The most distinctive residue of this site is a tyrosine, the one aromatic side chain that the starting binder packs against, on a strand otherwise lined with valines, threonine and positively charged residues. Around that strand lie loops rich in glycine, with a proline, a serine and a glutamate. A binder here has to cover a greasy strand and also deal with polar, irregular loops beside it. The target is the T9SS type A sorting domain-containing protein from Flavobacteriaceae, and the sequence used may be only one domain of it. The binder is a nanobody, a single antibody domain that makes most of its contacts through three loops, CDR1, CDR2 and CDR3.

Target sequence: MKILYLTAFLLVSLWSYGQEKPTAETGPSQEIPNFKLYPNPAYSDVVYITSDYNDTKIITVYDVLGEVVLRDRISTNSLNISRLVPGVYVLQVKERHKSMTRKLVVK
Starting nanobody: QVQLVESGGGSVQAGGSLRLSCAASGSTSNIQALGWFRQAPGKEREGVAALRVLLDITYYANSVKGRFTVSLDNAKNTVYLQMNSLKPEDTALYYCAAGLEVVTNPLLPKNYAYWGQGTQVTVSA

A model of the two together, with the target as the first chain:
């Protein structure tokens, strides 16, 4: 009986050791936390954009010349890209005064 | 905030070569453009070479095309300017700059938010 209490105490200690130190986010961030853009490459008319905020996003898509070819505001996680011909783009997302950019490949 | 530190300037005779380096540090993840600019005494600052970071598309002033090459080492956050066949008219203070906006002409100084202190390039006849 007393051996069970000793082993339970050791397991609790290991569990506390296994509790991470929080992964430090890099310094003061202008970046959108846990930003995801998928699928990339995109093969259909929709891509998904998610974040820890999951709030309204302002989307700007630029072509290789730096011209705006798509601008949208989404309250959901889906962006309609049906107007984009196959090619390489820069996707910029603004959410809660933060921004993120990604290369978007449309096939 | 972005810090930019240029190096590699110096004196060289016409026909010679130099390689400039610019190390970027700080909040570099949102940099959209990296550029080299120069200013000779009594002249306005002008674009020399630049690149759009995400797409790796390069831009050159007509006066340096075929002689200068801009490149980026993403692992080191360092942009380079290889300058070959240098001429006395290339003599200037050379600046590294970083821009946060996607623009159509990355050779315009107005499109850049962060600037280095500059490195002198002197080309003697």
């Amino acid at each position: 009986m007393k051996i069970l209490y000793l082993t339970a105490f050791l397991l609790v200690s290991l569990w506390s050791y296994g509790q991470e130190k929080p992964t430090a986010e890099t310094g003061p961030s202008q970046e959108i936390p846990n930003f995801k853009l998928y699928p990339n490459p995109a093969y259909s008319d929709v891509v998904y954009i998610t974040s820890d905020y999951n709030d309204t996003k302002i989307i700007t898509v630029y072509d290789v010349l730096g011209e705006v070819v798509l601008r949208d505001r989404i309250s959901t996680n889906s962006l309609n890209i049906s107007r984009l011909v196959p090619g390489v783009y820069v996707l910029q997302v603004k959410e809660r005064h933060k921004s993120m950019t990604r290369k978007l490949v449309v096939k | 905030q972005v810090q930019l530190v240029e190096s590699g300037g110096g004196s060289v005779q016409a026909g010679g070569s130099l390689r400039l380096s610019c190390a970027a540090s700080g909040s570099t993840s949102n940099i959209q453009a990296l550029g080299w600019f120069r200013q000779a005494p009594g002249k306005e600052r002008e674009g020399v070479a630049a690149l759009r970071v995400l797409l790796d598309i390069t831009y050159y002033a007509n006066s340096v095309k075929g002689r200068f090459t801009v490149s980026l080492d993403n692992a080191k956050n360092t942009v380079y300017l290889q300058m070959n066949s240098l001429k006395p008219e290339d003599t200037a203070l050379y600046y590294c700059a970083a821009g946060l906006e996607v623009v159509t002409n990355p050779l315009l100084p107005k499109n850049y938010a962060y600037w280095g202190q500059g490195t002198q390039v002197t080309v003697s006849a």

Nothing here was measured in a laboratory: the structures and the effects on binding are all computational predictions. Residues are numbered sequentially along each chain, not by an antibody scheme.

The tyrosine is the target's Tyr62, and in the starting model the binder's Val102, in CDR3, packed against it. Nearby, Thr104 of CDR3 sat on the target's Gly66 and Glu67. In CDR2, Leu54 covered Val90, Thr101 and Arg102, Leu55 covered Val64, Val90 and Lys103, and the side chain of Arg52 hydrogen-bonded to the backbone of Asp63 and Val64. CDR1 supplied Ser29, hydrogen-bonded to Glu31, and Gln32, hydrogen-bonded to Thr101 and packed on it. That design was the first baseline.

The first mutant was Leu100Phe, in CDR3. The old leucine had no steady contact with the target. The modelled interaction got stronger, and Phe100 became part of the baseline. The new ring packed on the target's Pro28. Elsewhere, Ser27 also reached Pro28, the side chain of Asn30 hydrogen-bonded to the backbone of Ser29, and Tyr114 packed on Gly27. A likely reason is that a large, flat aromatic ring offers proline more surface than leucine does.

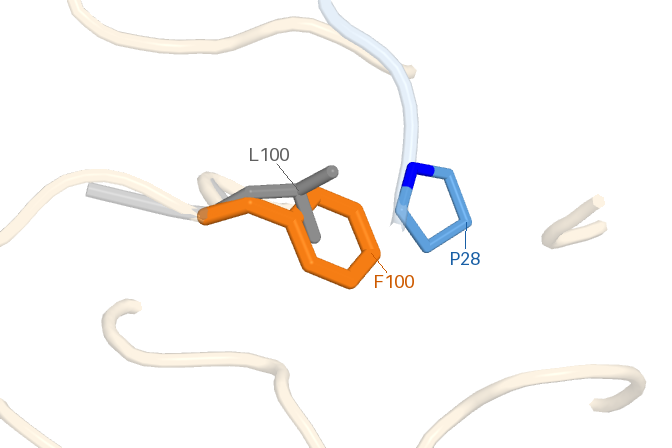
Close-up of Leu100Phe, with the old binder laid onto the new pose: the old side chain is gray, the new one orange and the target's Pro28 blue. Each close-up shows one of several predicted models, with close polar atoms joined by dashes; the discussion ignores those that don't recur across predictions.

Next came Arg52Leu in CDR2. In the baseline, the arginine side chain hydrogen-bonded to the backbone of the target's Val64. The mutation was predicted to be strongly harmful, so Arg52 stayed. The model did not settle on a trustworthy binding position, which means no new contacts can be read from it. Leucine has neither the positive charge nor any side-chain group able to hydrogen-bond, and that probably matters next to exposed backbone and the acidic Asp63.

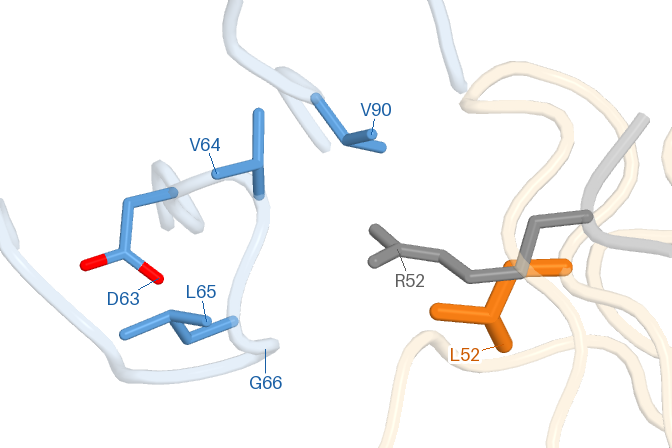
Close-up of Arg52Leu, with the target's Asp63, Val64, Leu65, Gly66 and Val90.

Tyr59Trp changed a residue near the end of CDR2 that had only grazed the target's Val64. The predicted effect was negative, and the baseline kept Tyr59. Trp59 made no lasting contact. Farther away, Ser27 let go of Pro28, Tyr114 let go of Gly27, and the Asn30 side chain exchanged the backbone of Ser29 for that of Pro28. Tryptophan's extra bulk may have disturbed the fit, but the contacts don't show how a change at position 59 would reach those loops.

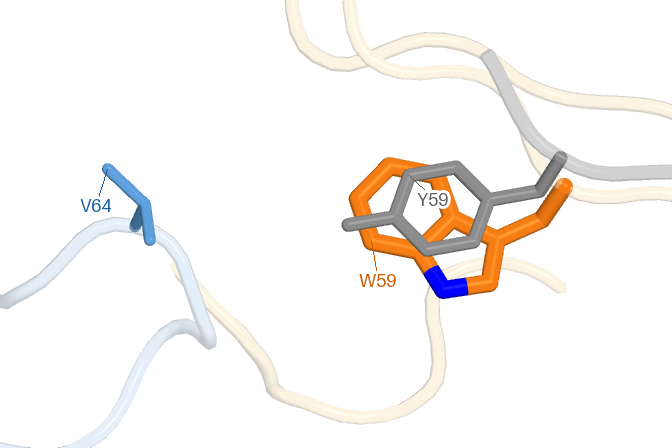
Close-up of Tyr59Trp, with the target's Val64.

The following mutant was a double, Leu55Pro + Val102Ile. Leu55, in CDR2, packed on the target's Val64, Val90 and Lys103, while Val102, in CDR3, packed on Tyr62. Together the mutations brought a large predicted loss, and neither was kept. No reliable pose came out, so the fate of either contact is unknown. Proline is the more drastic swap, since it restricts the backbone and removes leucine's longer greasy side chain, but the pair was never separated and the blame can't be assigned.

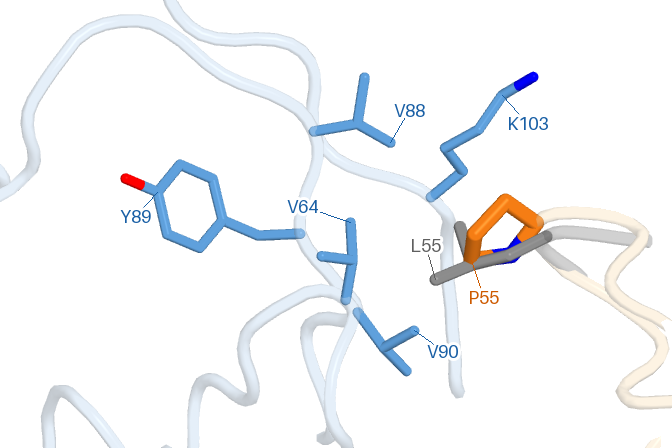
Close-up of Leu55Pro, with the variant laid onto the earlier design's pose and the target's Val64, Val88, Tyr89, Val90 and Lys103 shown.

Phe100Arg returned to CDR3, where the phenylalanine of the baseline packed on the target's Pro28. The modelled interaction got much weaker, and Phe100 remained. Again there was no dependable pose to examine. The plausible explanation is simple: arginine replaces a greasy ring with a flexible, charged chain, a poor exchange beside a proline.

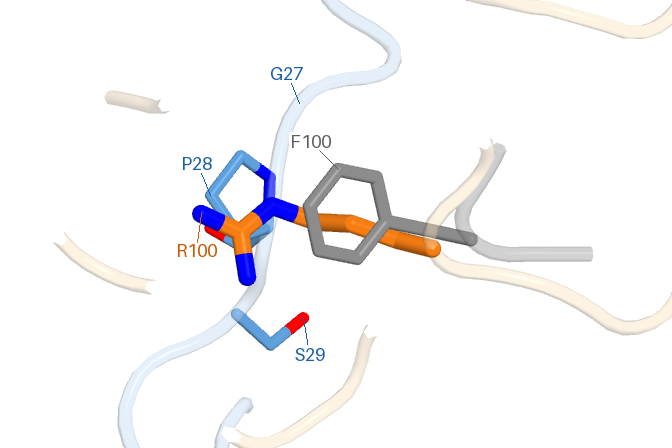
Close-up of Phe100Arg, with the variant laid onto the earlier design's pose and the target's Gly27, Pro28 and Ser29 shown.

Leu54Ile was a subtle change in CDR2, the same atoms in a different branching pattern. Leu54 had packed on the target's Val90, Thr101 and Arg102. The mutation was predicted to be helpful, and Ile54 joined the baseline. Ile54 kept Val90 and Thr101 and touched Lys103 in place of Arg102. The binder's Ile57 now packed on Val64, while Tyr114 lost Gly27. Isoleucine's branch close to the backbone may suit this strand better, though such small contact changes don't prove it.

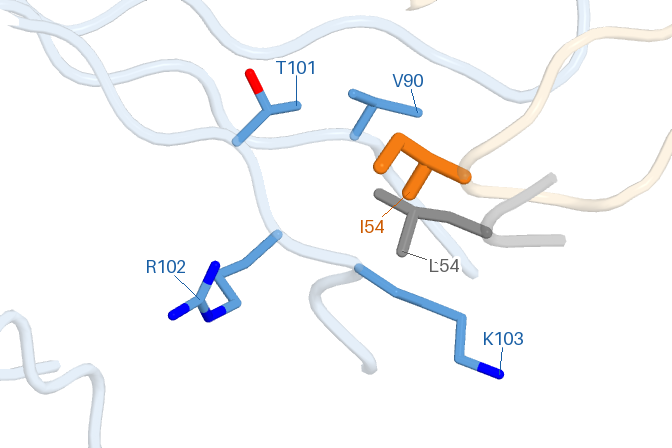
Close-up of Leu54Ile, with the target's Val90, Thr101, Arg102 and Lys103.

Ile54Val then trimmed that same side chain, which was sitting on Val90, Thr101 and Lys103. It was predicted to be harmless, with no real difference either way, so the baseline kept Ile54. Val54 packed on the same three target residues. Valine is slightly smaller but keeps the greasy character and the branching, which probably explains the tie.

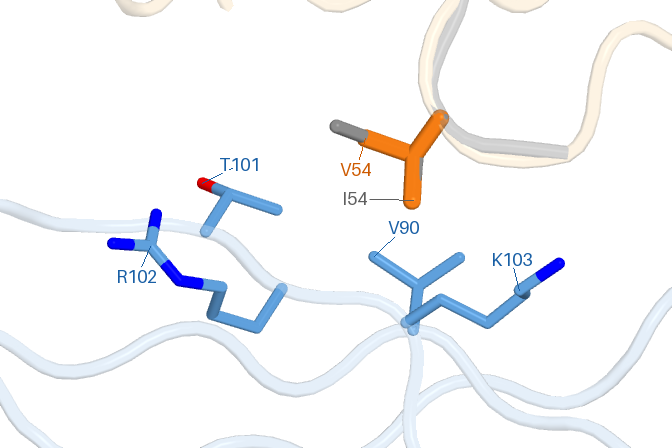
Close-up of Ile54Val, with the target's Val90, Thr101, Arg102 and Lys103.

Tyr114Leu altered a CDR3 residue whose ring packed on the target's Pro28 in the current baseline. The mutation was predicted to weaken binding, and Tyr114 was retained. Leu114 had no steady contact with the target. Leucine is greasy too, so the likely loss is the broad aromatic surface and reach of tyrosine.

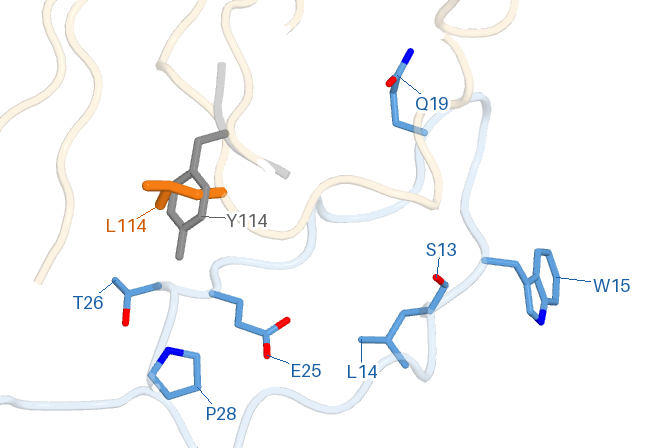
Close-up of Tyr114Leu, with target residues including Trp15, Gln19, Glu25, Thr26 and Pro28.

Asn30Gly took away a CDR1 side chain that, in the baseline, hydrogen-bonded to the backbone of the target's Ser29 and Ser99 and to the side chain of Ser99. A large predicted loss followed, and Asn30 stayed in place. Gly30 held nothing steadily, the binder shifted on the target, and both Phe100 and Tyr114 came away from the Pro28 region. Glycine has no side chain with which to replace those hydrogen bonds, and it also makes a loop more flexible.

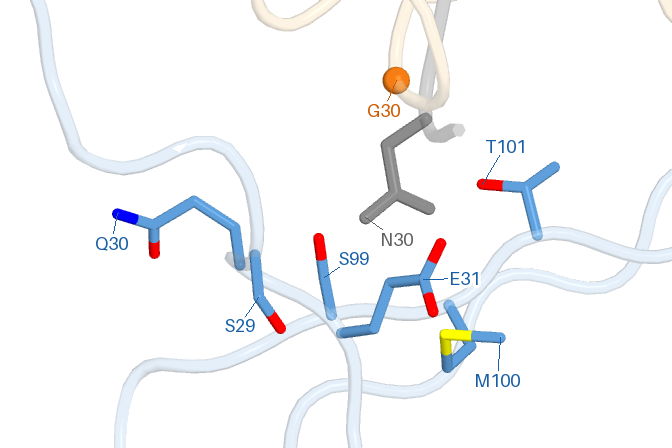
Close-up of Asn30Gly, with the target's Ser29, Gln30, Glu31, Ser99, Met100 and Thr101.

Asn30Thr tested a polar replacement at the same place, against the same hydrogen bonds to Ser29 and Ser99. The predicted effect was negative, though not as severe as with glycine, and the baseline was unchanged. Thr30 only brushed Pro28, Ser29 and Glu31, and the binder's Ser29 lost its packing on the target's Glu31. Threonine has a hydroxyl group but not asparagine's amide, so being polar was apparently not enough here.

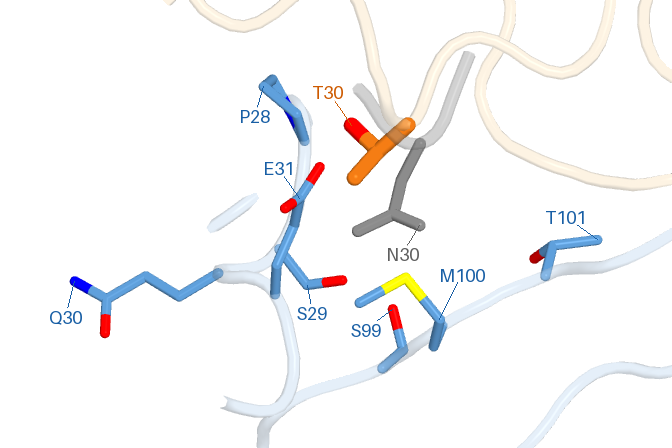
Close-up of Asn30Thr, with the target's Pro28, Ser29, Gln30, Glu31, Ser99, Met100 and Thr101.

Gln32Ala shortened another CDR1 side chain, one that both hydrogen-bonded to the target's Thr101 and packed on it. Binding was predicted to weaken greatly, so Gln32 was kept. Ala32 had no steady contact, and the neighbouring Ser29 and Asn30 lost some of theirs. Alanine is probably too small to cover Thr101. Since the packing and the hydrogen bond vanished together, this mutant can't tell which one mattered more.

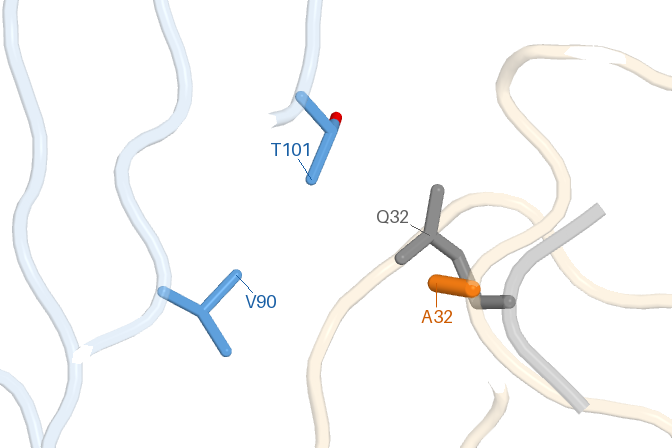
Close-up of Gln32Ala, with the target's Val90 and Thr101.

Asn30Ser + Leu55Tyr combined CDR1 and CDR2. Asn30 was hydrogen-bonding to Ser29 and Ser99 of the target, and Leu55 was packing on Val64, Val90 and Lys103. The pair was predicted to be strongly harmful, and both original residues stayed. The model gave no pose worth interpreting. Serine is shorter than asparagine and tyrosine is much bulkier than leucine; either could have hurt, and the double mutant doesn't say which did.

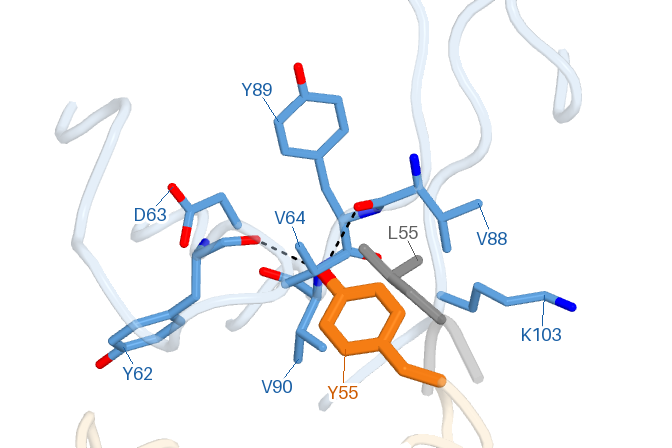
Close-up of Leu55Tyr, with the target's Tyr62, Asp63, Val64, Val88, Tyr89, Val90 and Lys103.

Gln32Tyr + Tyr114His was another pair. Gln32 was bonded to and packed on Thr101, and Tyr114 lay on Pro28. The modelled interaction became far weaker, and the baseline stood. With no trustworthy pose, the new contacts remain unknown. Tyrosine is bulkier than glutamine, and histidine is a smaller, more polar ring than tyrosine, but the two effects can't be separated.

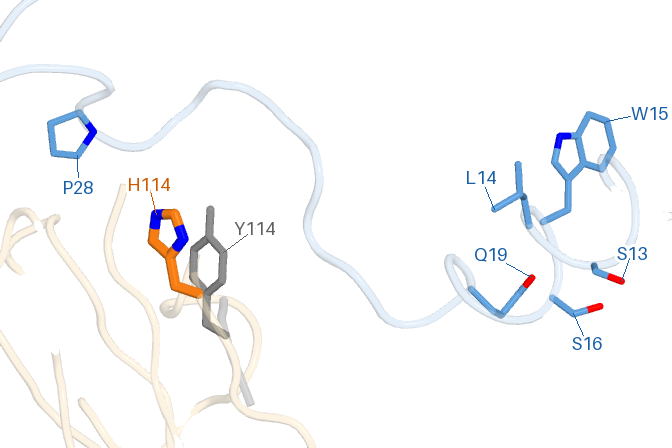
Close-up of Tyr114His, with target residues including Trp15, Ser16, Gln19 and Pro28.

Phe100Thr was a further change to the CDR3 ring, which by now packed on both Gly27 and Pro28 of the target. It produced a large predicted loss, and Phe100 was kept. Thr100 made no steady contact, the binder shifted, Asn30 lost its hydrogen bond to the backbone of Ser99, and Tyr114 left Pro28. Threonine is small and partly polar, so it probably can't supply the greasy surface that phenylalanine did.

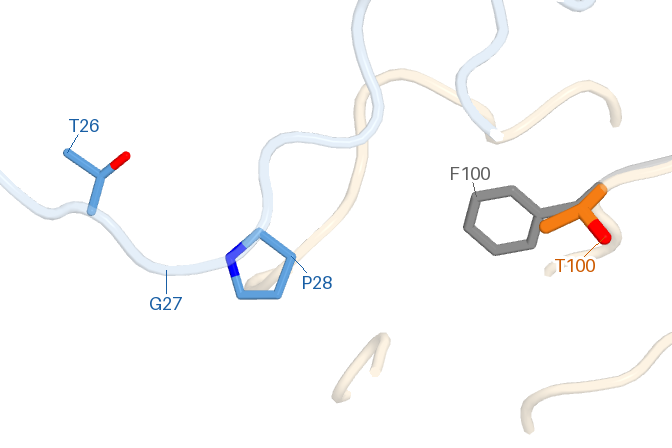
Close-up of Phe100Thr, with the target's Thr26, Gly27 and Pro28.

Tyr114Gly removed the other ring on Pro28 altogether. This was predicted to be harmful, and the baseline kept its tyrosine. Gly114 touched nothing steadily, the pose moved, Asn30 lost its hydrogen bonds to the backbone of Ser29 and Ser99, and Phe100 lost Gly27. With no side chain, glycine could not cover the proline, and its flexibility may have added to the cost.

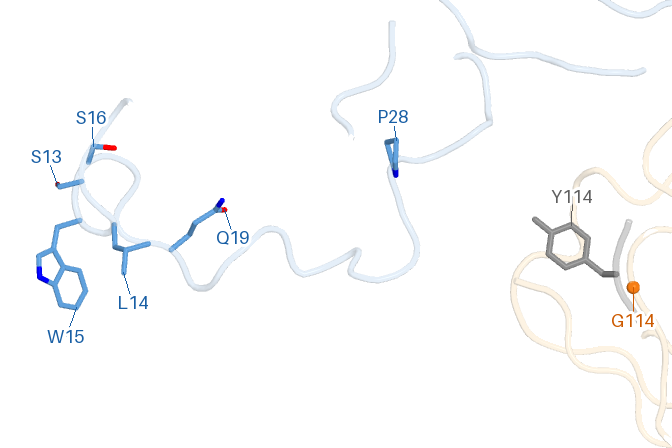
Close-up of Tyr114Gly, with target residues including Trp15, Ser16, Gln19 and Pro28.

Tyr114Met put a long, flexible, greasy chain in place of that same Pro28 contact. A predicted loss was the result, and Tyr114 stayed. Met114 found no steady partner, and Asn30 lost its hydrogen bond to the backbone of Ser99. As with leucine, greasiness without an aromatic ring did not seem to be enough.

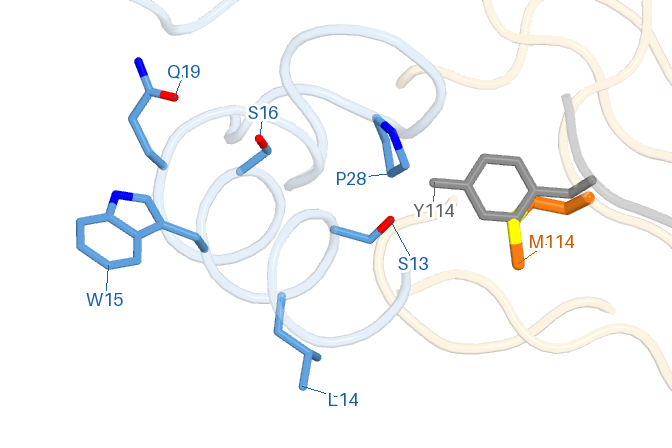
Close-up of Tyr114Met, with target residues including Trp15, Ser16, Gln19 and Pro28.

Lys110Arg changed a CDR3 residue that had no steady contact with the target. The predicted effect was neutral, and the baseline kept Lys110. Arg110 made no steady contact either. Both side chains are long and positively charged, so little change is what one would expect.

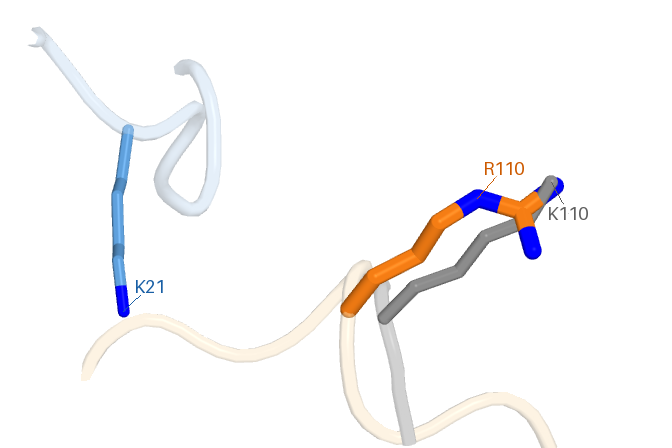
Close-up of Lys110Arg, with the target's Lys21.

The next mutant was Gln32Val + Arg52Lys. Gln32 hydrogen-bonded to Thr101 and packed on it, while the Arg52 side chain hydrogen-bonded to the backbone of Asp63 and Val64. The pair was predicted to strengthen binding, and both mutations entered the baseline. Val32 still packed on Thr101 without the hydrogen bond, Lys52 only skimmed Val64, Leu65 and Gly66, and Phe100 lost Gly27. Valine keeps greasy cover and lysine keeps the positive charge, which may be why these losses were tolerated. The contacts don't explain the gain itself, and neither mutation can claim it alone.

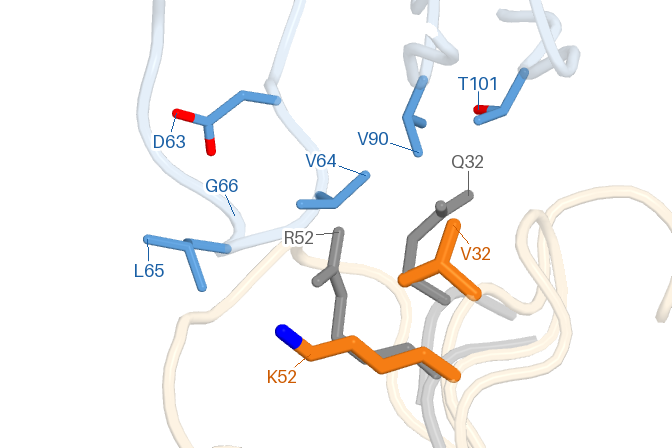
Close-up of Gln32Val + Arg52Lys, with the target's Asp63, Val64, Leu65, Gly66, Val90 and Thr101.

That last mutant was the overall best. It carries Gln32Val, Arg52Lys, Leu54Ile and Leu100Phe, and its predicted gain over the starting nanobody is large, with moderate confidence in the modelled interface.

Final design: QVQLVESGGGSVQAGGSLRLSCAASGSTSNIVALGWFRQAPGKEREGVAALKVILDITYYANSVKGRFTVSLDNAKNTVYLQMNSLKPEDTALYYCAAGFEVVTNPLLPKNYAYWGQGTQVTVSA

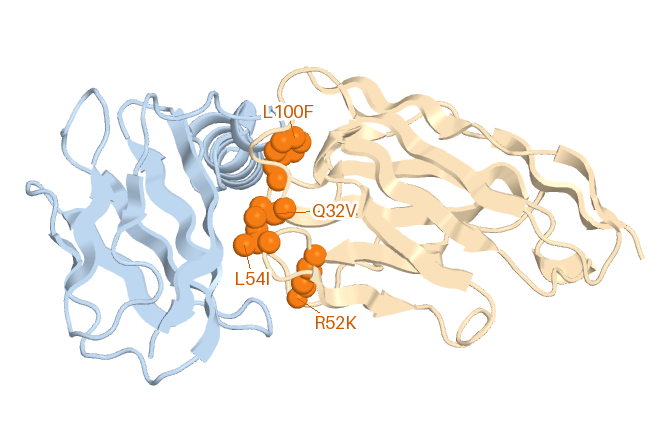
The whole final complex, with the target in pale blue, the binder in pale orange and the side chains that differ from the start as orange spheres.

What does this target want from a binder? At Pro28, the predictions favor aromatic rings at binder positions 100 and 114. Phenylalanine beat leucine, arginine and threonine at 100, and tyrosine beat leucine, methionine and glycine at 114; histidine at 114 was tried only in a pair. On the strand, they favor a branched, greasy residue at 54, where isoleucine and valine came out level, resting on Val90 and Thr101. Leu55, which covers Val64, Val90 and Lys103, looks worth keeping, as does Val102 on Tyr62, but both were changed only in losing pairs, so that advice is tentative.

Among the polar positions, Asn30 is the clearest: its side chain bonds to Ser29 and Ser99, and glycine and threonine both fell short. Position 32 needs enough side chain to cover Thr101. Alanine failed, while valine worked alongside Lys52, so the hydrogen bond appears dispensable at least in that pairing. Position 52 seems to want a positive charge near Asp63, since leucine did badly and lysine was accepted in the same pair. Ser29 on Glu31 and Thr104 on Gly66 and Glu67 persist in the final model but were never tested. The predictions advise against small or charged residues facing Pro28, against glycine at 30 or 114, and against tryptophan at 59.